Engineer: The target is the beta subunit of the pyruvate dehydrogenase E1 component from Dikarya: MFLENELLYGESFPLSEEAASPDFVIPIGKAKIEREGTDVSVISHTRNLLFCLEAAKVVKEKYGVSVEVLNLRSIKPLDLDAIFATIKKTGHAITVEAGFPGFGVGSEICAQVMESEAFDYLDAPMERITGCEVPTPYAKSLEDFAFPDTPTVVRGIEKVLSLGEWA

The starting design is an 80-residue minibinder: MSLDELLQLVRRLEEMMKQRGANDPEVREFFRRVNRLMFPFIRKYLWSPDADPEDVERYRRILRRYRRVLKEYRRQRERQ

Backbone model:
């Protein structure tokens, strides 16, 4: 898959200073907080983290909102402890992933949260951000596969915090 | 469910917490039921452009009350 190669120059790895060390060992199945925050958790993985970090800067400047960005690093297994901890900390969350509508790891994350004690700490529903809004029958092909972008992540943050057009 | 009914549930939760405390299993079960109900109302009144502005303002008042109850619930749960 050449999609990862397109992002290597885009500095997807400056998000992890630990990866530059020859002694660094990436923990399998452990998430990493790429940006500490207190108002909302943005849960994502892969290249989408660049959009999440950029969106965090935008909403900080625009609203004073402090975004926590959680890098899952692996989706099999999910680091549920990290997911629950960030939700308990912030009380608001979105998931950000590329994909088709109605599919993806975000649905599993939402279900796991709803069945956990982390649910008791949510102040608003979670939202899944995929960048695709095509109804189910027409979202079956690869050309309907969509990527989120910075504005889409910003709108997701605004929604769960009832800011912007949801104020 | 109506906004009047939702407000009654929030008031009942508040009263149950005062009388029995947040660590009572029945209070926790009732809290979780009320919390689950709040999410569809957020979607209907805060995240939908079609909602009547008077209903939105009334819901915002209920939600502010509920969020104070929620903060106290969490505080009591953490003290054990």
């Amino acid at each position: 898959m050449f999609l990862e190669n397109e992002l290597l120059y885009g500095e997807s790895f400056p998000l992890s200073e630990e990866a530059a060390s020859p002694d660094f060992v990436i923990p399998i199945g452990k998430a990493k907080i790429e940006r500490e925050g207190t108002d909302v958790s943005v849960i994502s993985h892969t290249r989408n983290l660049l959009f999440c970090l950029e969106a965090a800067k935008v909403v900080k400047e625009k609203y004073g909102v402090s975004v926590e960005v959680l890098n899952l690093r692996s989706i099999k297994p999910l680091d549920l402890d990290a997911i629950f901890a960030t939700i308990k900390k912030t009380g608001h969350a979105i998931t950000v992933e590329a994909g088709f509508p109605g599919f993806g790891v975000g649905s599993e994350i939402c279900a796991q949260v709803m069945e956990s004690e982390a649910f008791d700490y949510l102040d608003a529903p979670m939202e899944r951000i995929t960048g695709c809004e095509v109804p189910t029958p027409y979202a079956k092909s690869l050309e309907d596969f969509a990527f989120p972008d910075t504005p889409t992540v910003v709108r997701g943050i605004e929604k769960v915090l009832s800011l912007g057009e949801w104020a | 469910m109506s906004l009047d009914e939702l407000l009654q549930l929030v008031r009942r939760l508040e009263e149950m917490m005062k009388q029995r405390g947040a660590n009572d299993p029945e209070v926790r079960e009732f809290f979780r039921r009320v919390n689950r109900l709040m999410f569809p109302f957020i979607r209907k009144y805060l995240w939908s452009p079609d909602a009547d502005p008077e209903d939105v303002e009334r819901y915002r008042r209920i939600l502010r009350r509920y969020r104070r109850v929620l903060k106290e619930y969490r505080r009591q749960r953490e003290r054990q």

Where do they meet?

Analyst: The binder's second and third helices cover the target's stretch from Phe119 to Glu127, and reach Lys159, Val160 and Trp166. Every residue we number above 100 is the target's, and the rest are the binder's. All structures and effects here are computed, not measured.

Engineer: Is predicted binding tighter or looser with alanine in place of Glu29 and glutamine in place of Ile42?

Analyst: Much looser, with no reliable pose. Glu29 has no stable contact, whereas Ile42 rests on Ala124 and Pro125. Polar glutamine may suit that nonpolar patch poorly, though neither swap is tested alone.

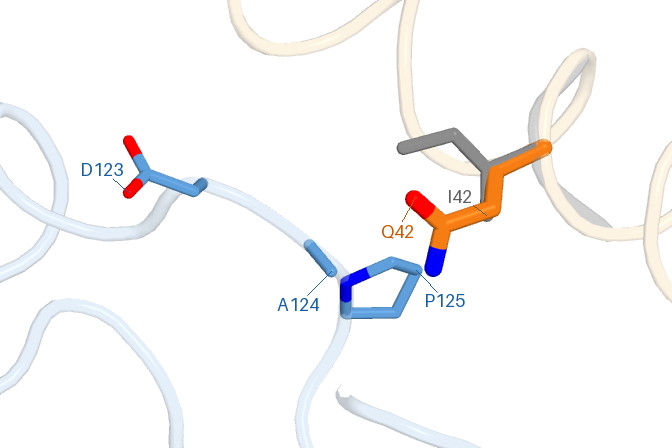
Glutamine in place of Ile42, overlaid on the parent pose near Asp123, Ala124 and Pro125, with the old side chain gray, the new orange and target residues blue. Only one of the repeated predictions is pictured each time, with dashes for its possible hydrogen bonds; the discussion ignores those that don't recur across predictions.

Engineer: Is the interaction likely to be reinforced by tyrosines in place of Phe31 and Arg32, plus alanine in place of Ile42?

Analyst: No, likely badly undermined, and the binder's placement becomes uncertain. Phe31 lies against Asp120, and Arg32 forms a salt bridge with it. This variant removes that positive charge and shortens Ile42, so several causes are plausible.

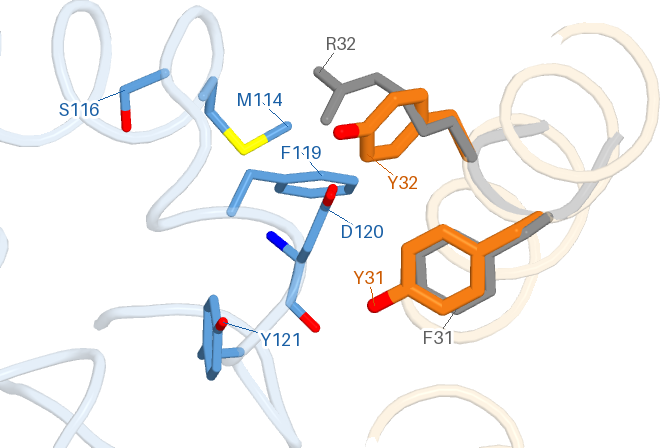
Tyrosines in place of Phe31 and Arg32, overlaid on the parent pose near Phe119 and Asp120.

Engineer: Would lysine in place of Arg28 and tryptophan in place of Phe39 disrupt binding?

Analyst: Yes, predicted binding is severely disrupted. The salt bridge from position 28 moves from Asp120 to Glu117. Tryptophan keeps phenylalanine's contacts with Phe119, Leu122, Ala124 and Pro125 and adds Asp123, but Arg43 comes off Pro125. The larger ring may shift the helix, although the contacts hardly explain such a drop.

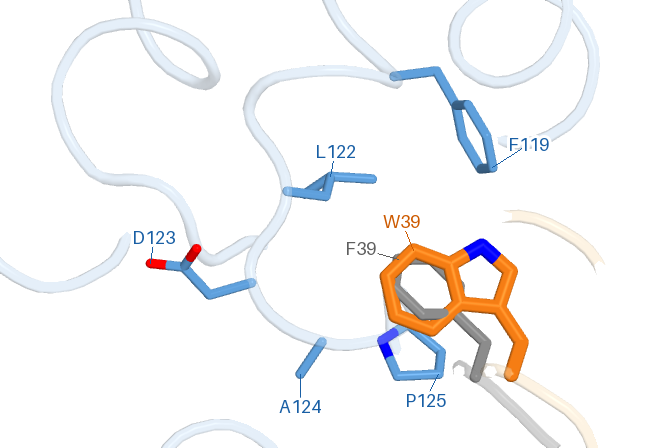
Tryptophan in place of Phe39, with Phe119 and Leu122 through Pro125.

Engineer: Tighter or looser with tyrosine in place of Leu46?

Analyst: Far looser in the prediction, which settles on no clear arrangement. Leucine only grazes Ser162 and Trp166, but there may be too little room for a rigid aromatic ring.

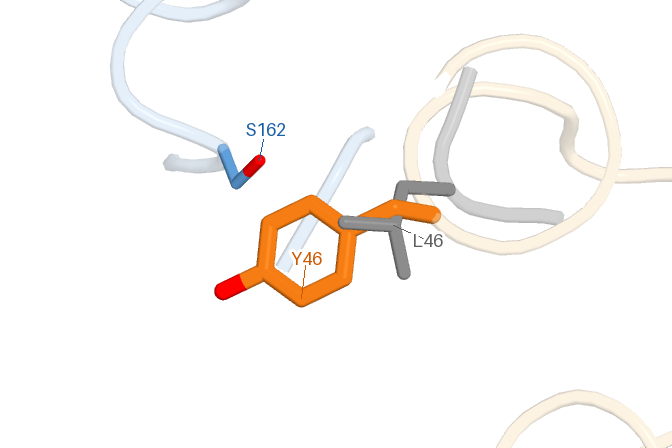
Tyrosine in place of Leu46, overlaid on the parent pose near Ser162.

Engineer: Is alanine in place of Leu46 likely to reinforce the interaction?

Analyst: No, likely undermined, though less severely. Alanine still brushes Trp166, but Ile42 loses Ala124, and Arg67 loses its hydrogen bond to the Asp123 backbone. With both larger and smaller residues faring worse, leucine seems the right size to support neighboring contacts.

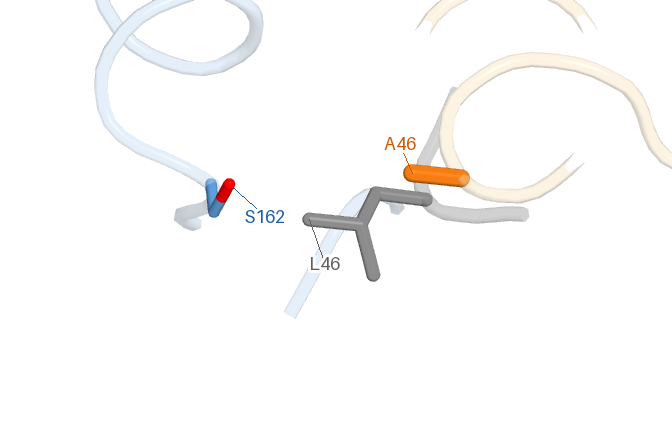
Alanine in place of Leu46, near Ser162.

Engineer: Would histidine in place of Arg28 disrupt binding?

Analyst: Yes, modelled binding suffers greatly, and no dependable pose emerges. Arginine forms a salt bridge with Asp120. Histidine is shorter and mostly neutral, so it is probably a poor partner for this acidic patch.

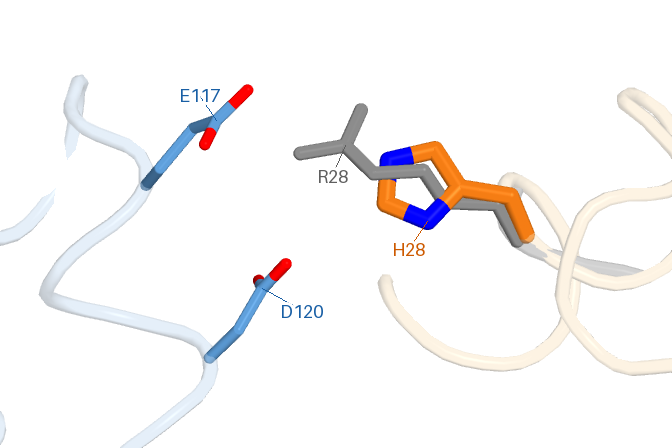
Histidine in place of Arg28, overlaid on the parent pose near Glu117 and Asp120.

Engineer: Tighter or looser with leucine in place of Arg60 and isoleucine in place of Glu78?

Analyst: Much looser, as computed, with the docking left uncertain. Arg60 just skims Trp166 and Ala167, and Glu78 skims Tyr121. Both swaps make charged edge positions greasy, but such faint contacts don't explain the loss.

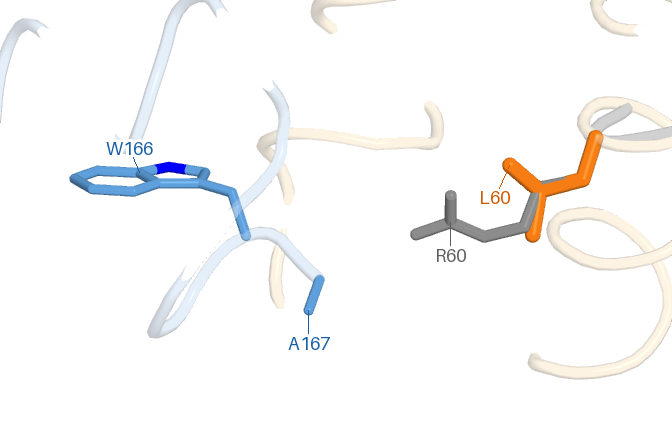
Leucine in place of Arg60, overlaid on the parent pose near Trp166 and Ala167.

Engineer: Are aspartate in place of Arg60 and glutamate in place of Arg74 likely to reinforce the interaction?

Analyst: No, likely weakened a great deal, without a trustworthy pose. Arg74 hydrogen-bonds to the backbone of Asp120, Tyr121 and Leu122, leans on Tyr121 and pairs with Asp123. Glutamate cannot donate those bonds and should repel Asp123, though the swap at 60 may also contribute.

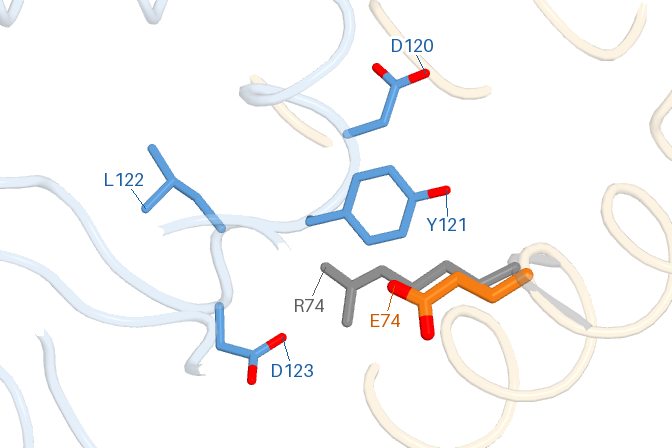
Glutamate in place of Arg74, overlaid on the parent pose near Asp120 through Asp123.

Engineer: Would glutamine in place of Asn35 and serine in place of Asp52 disrupt binding?

Analyst: No, they enhance predicted binding, and this variant becomes the parent sequence. Asparagine simply rests on Phe119. Glutamine, one carbon longer, keeps that contact and hydrogen-bonds to the backbone of Phe119 and Leu122. That reach is a plausible cause, since position 52 makes no lasting contact either way, but the swaps aren't separated.

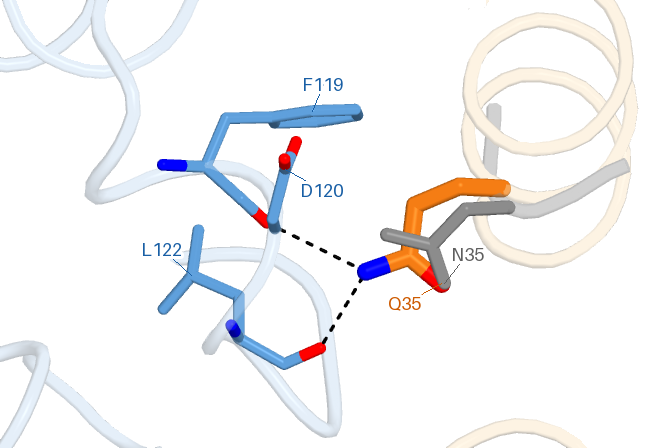
Glutamine in place of Asn35, with Phe119, Asp120 and Leu122.

Engineer: Tighter or looser with tyrosine in place of Leu70 and lysine in place of Arg74?

Analyst: Far looser is the prediction, and the pose is unresolved. Lysine keeps the charge but lacks arginine's broad head for bonding to several backbone oxygens. Tyrosine also adds a ring where leucine only brushes Asp120, Leu122 and Asp123. Either could be responsible.

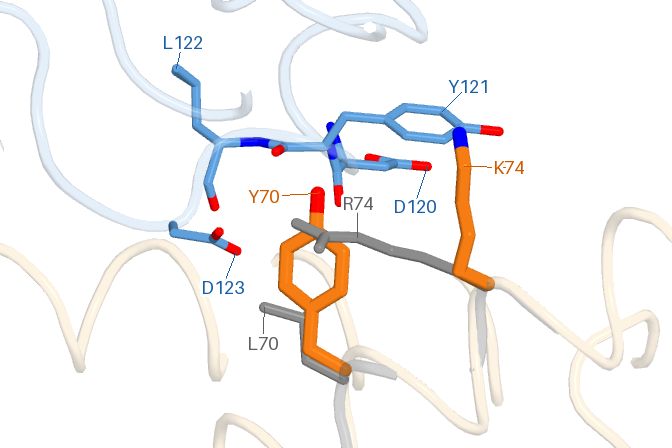
Tyrosine in place of Leu70 and lysine in place of Arg74, overlaid on the parent pose near Asp120 through Asp123.

Engineer: Is the interaction likely to be reinforced by tyrosine in place of Arg32 and methionine in place of Phe39?

Analyst: No, likely sharply undermined, with no convincing placement. In this parent sequence, Arg32 bonds to the Met114 backbone as well as pairing with Asp120. The variant gives up that arginine and trades the flat ring at 39 for a flexible chain, so the cause is ambiguous.

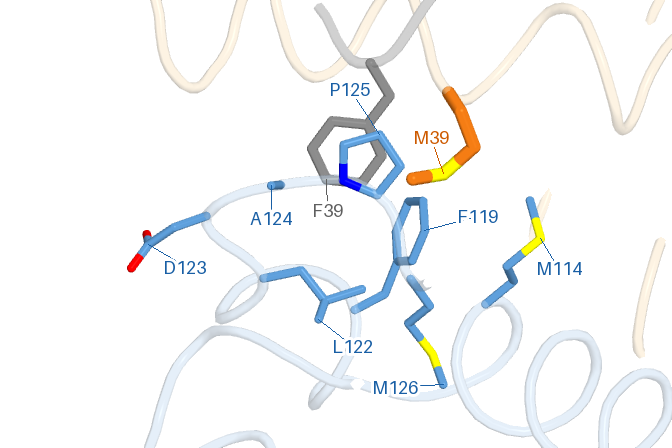
Methionine in place of Phe39, near Phe119, Leu122, Ala124 and Pro125.

Engineer: Would histidine in place of Arg28, glutamate in place of Arg67 and aspartate in place of Glu78 disrupt binding?

Analyst: Yes, computed binding is heavily disrupted, and the pose is doubtful. The swaps remove Arg28, now paired with both Glu117 and Asp120, and Arg67, bonded to the Asp123 backbone, while shortening a side chain that skims Tyr121. Histidine alone was very damaging earlier, so it may suffice here.

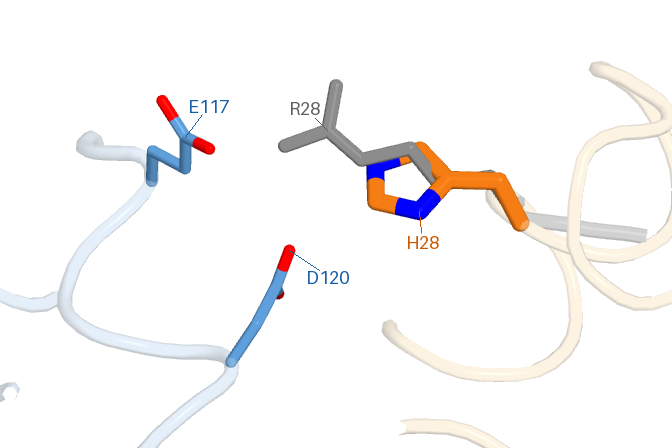
Histidine in place of Arg28, near Glu117 and Asp120.

Engineer: Tighter or looser with phenylalanine in place of Tyr59?

Analyst: Tighter, by prediction, so this becomes the parent sequence. Neither residue holds a contact with the target, so the interface offers no explanation. Dropping the hydroxyl might improve the binder's own packing.

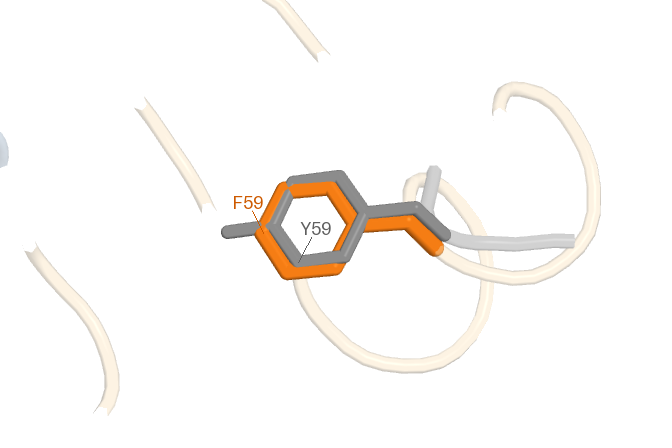
Phenylalanine in place of Tyr59, with no target residue close enough to draw.

Engineer: Is tyrosine in place of Arg32, on its own, likely to reinforce the interaction?

Analyst: No, likely greatly undermined, leaving no credible pose. Here arginine bonds to the backbone of Met114 and Ser116, lies on Phe119 and pairs with Asp120. Neutral, rigid tyrosine presumably cannot replace that network, which could also account for both earlier variants carrying it.

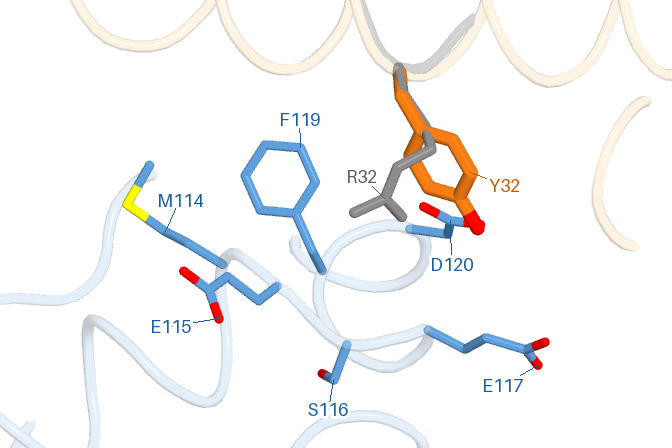
Tyrosine in place of Arg32, overlaid on the parent pose near Met114, Ser116, Phe119 and Asp120.

Engineer: Would glutamate in place of Arg67, arginine in place of Leu70 and aspartate in place of Glu78 disrupt binding?

Analyst: No, they enhance modelled binding, and all three enter the parent sequence. Position 67 lets go of the Asp123 backbone, but Arg70, where leucine made only glancing contact, bonds to the backbone of Leu122 and Asp123 and forms a salt bridge with Asp123. Asp78 hydrogen-bonds to Tyr121. Elsewhere, Phe39 gains Asp123, Arg28 switches from Asp120 to Glu117, and Arg43 nears the like-charged Lys159. Arg70 seems to take over from Arg67, though the gain belongs to the set.

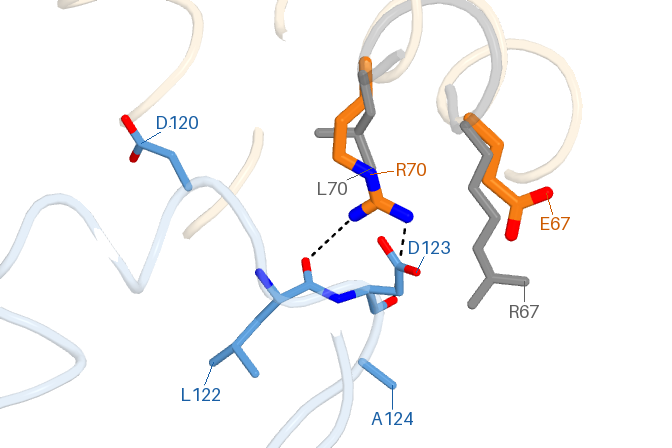
Arginine in place of Leu70 and glutamate in place of Arg67, with Asp120, Leu122, Asp123 and Ala124.

Engineer: Tighter or looser with glutamine in place of Arg36 and leucine in place of Phe39?

Analyst: Much looser in the model, which cannot place the binder with confidence. Arg36 lies on Phe119, and Phe39 spans Phe119 and Leu122 through Pro125. Two smaller side chains may leave that surface poorly covered, but their effects can't be separated.

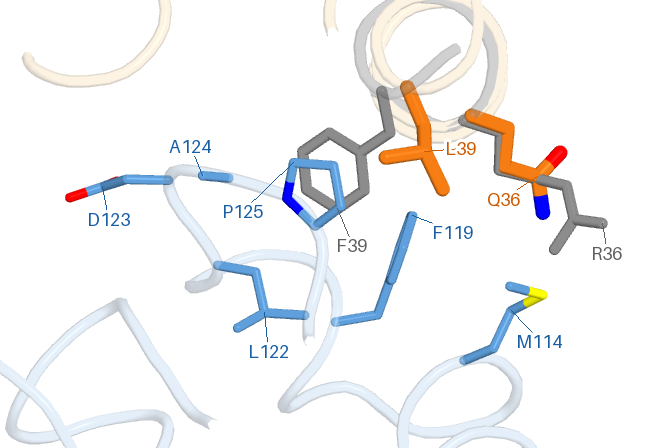
Glutamine in place of Arg36 and leucine in place of Phe39, overlaid on the parent pose near Phe119 and Leu122 through Pro125.

Engineer: Which design is best overall?

Analyst: The one carrying Gln35, Ser52, Phe59, Glu67, Arg70 and Asp78, predicted to bind far better than the start, with a confident interface: MSLDELLQLVRRLEEMMKQRGANDPEVREFFRRVQRLMFPFIRKYLWSPDASPEDVERFRRILRRYERVRKEYRRQRDRQ

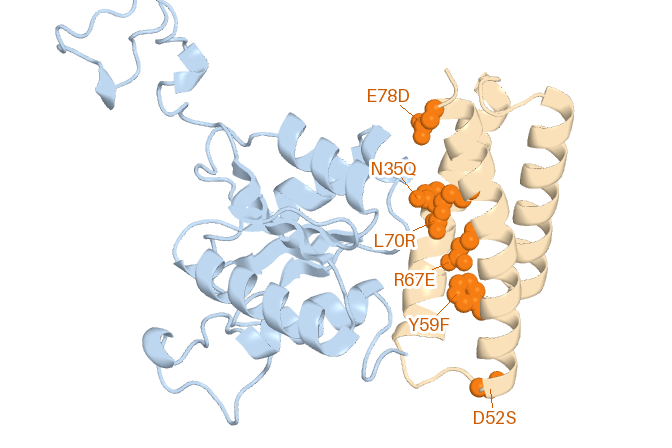
The final complex, with the target pale blue, the binder pale orange and side chains that differ from the start as orange spheres.

Engineer: So what does this target want from a binder?

Analyst: The predictions favor arginines facing its acids: Arg28 and Arg77 at Glu117, Arg32 at Asp120, Arg70 and Arg74 at Asp123, and Arg43 at Glu127. They favor hydrogen-bond donors long enough to reach the backbone from Phe119 to Asp123, as Gln35, Arg70 and Arg74 do. The nonpolar surface around Pro125 is covered by Phe39, Ile42 and Trp47, with medium-sized Leu46 alongside.

The clearest things to avoid are histidine at 28, tyrosine at 32, and tyrosine or alanine at 46. Replacing Phe39, Ile42 or Arg74 also looks risky, though those swaps only appear in combination with others.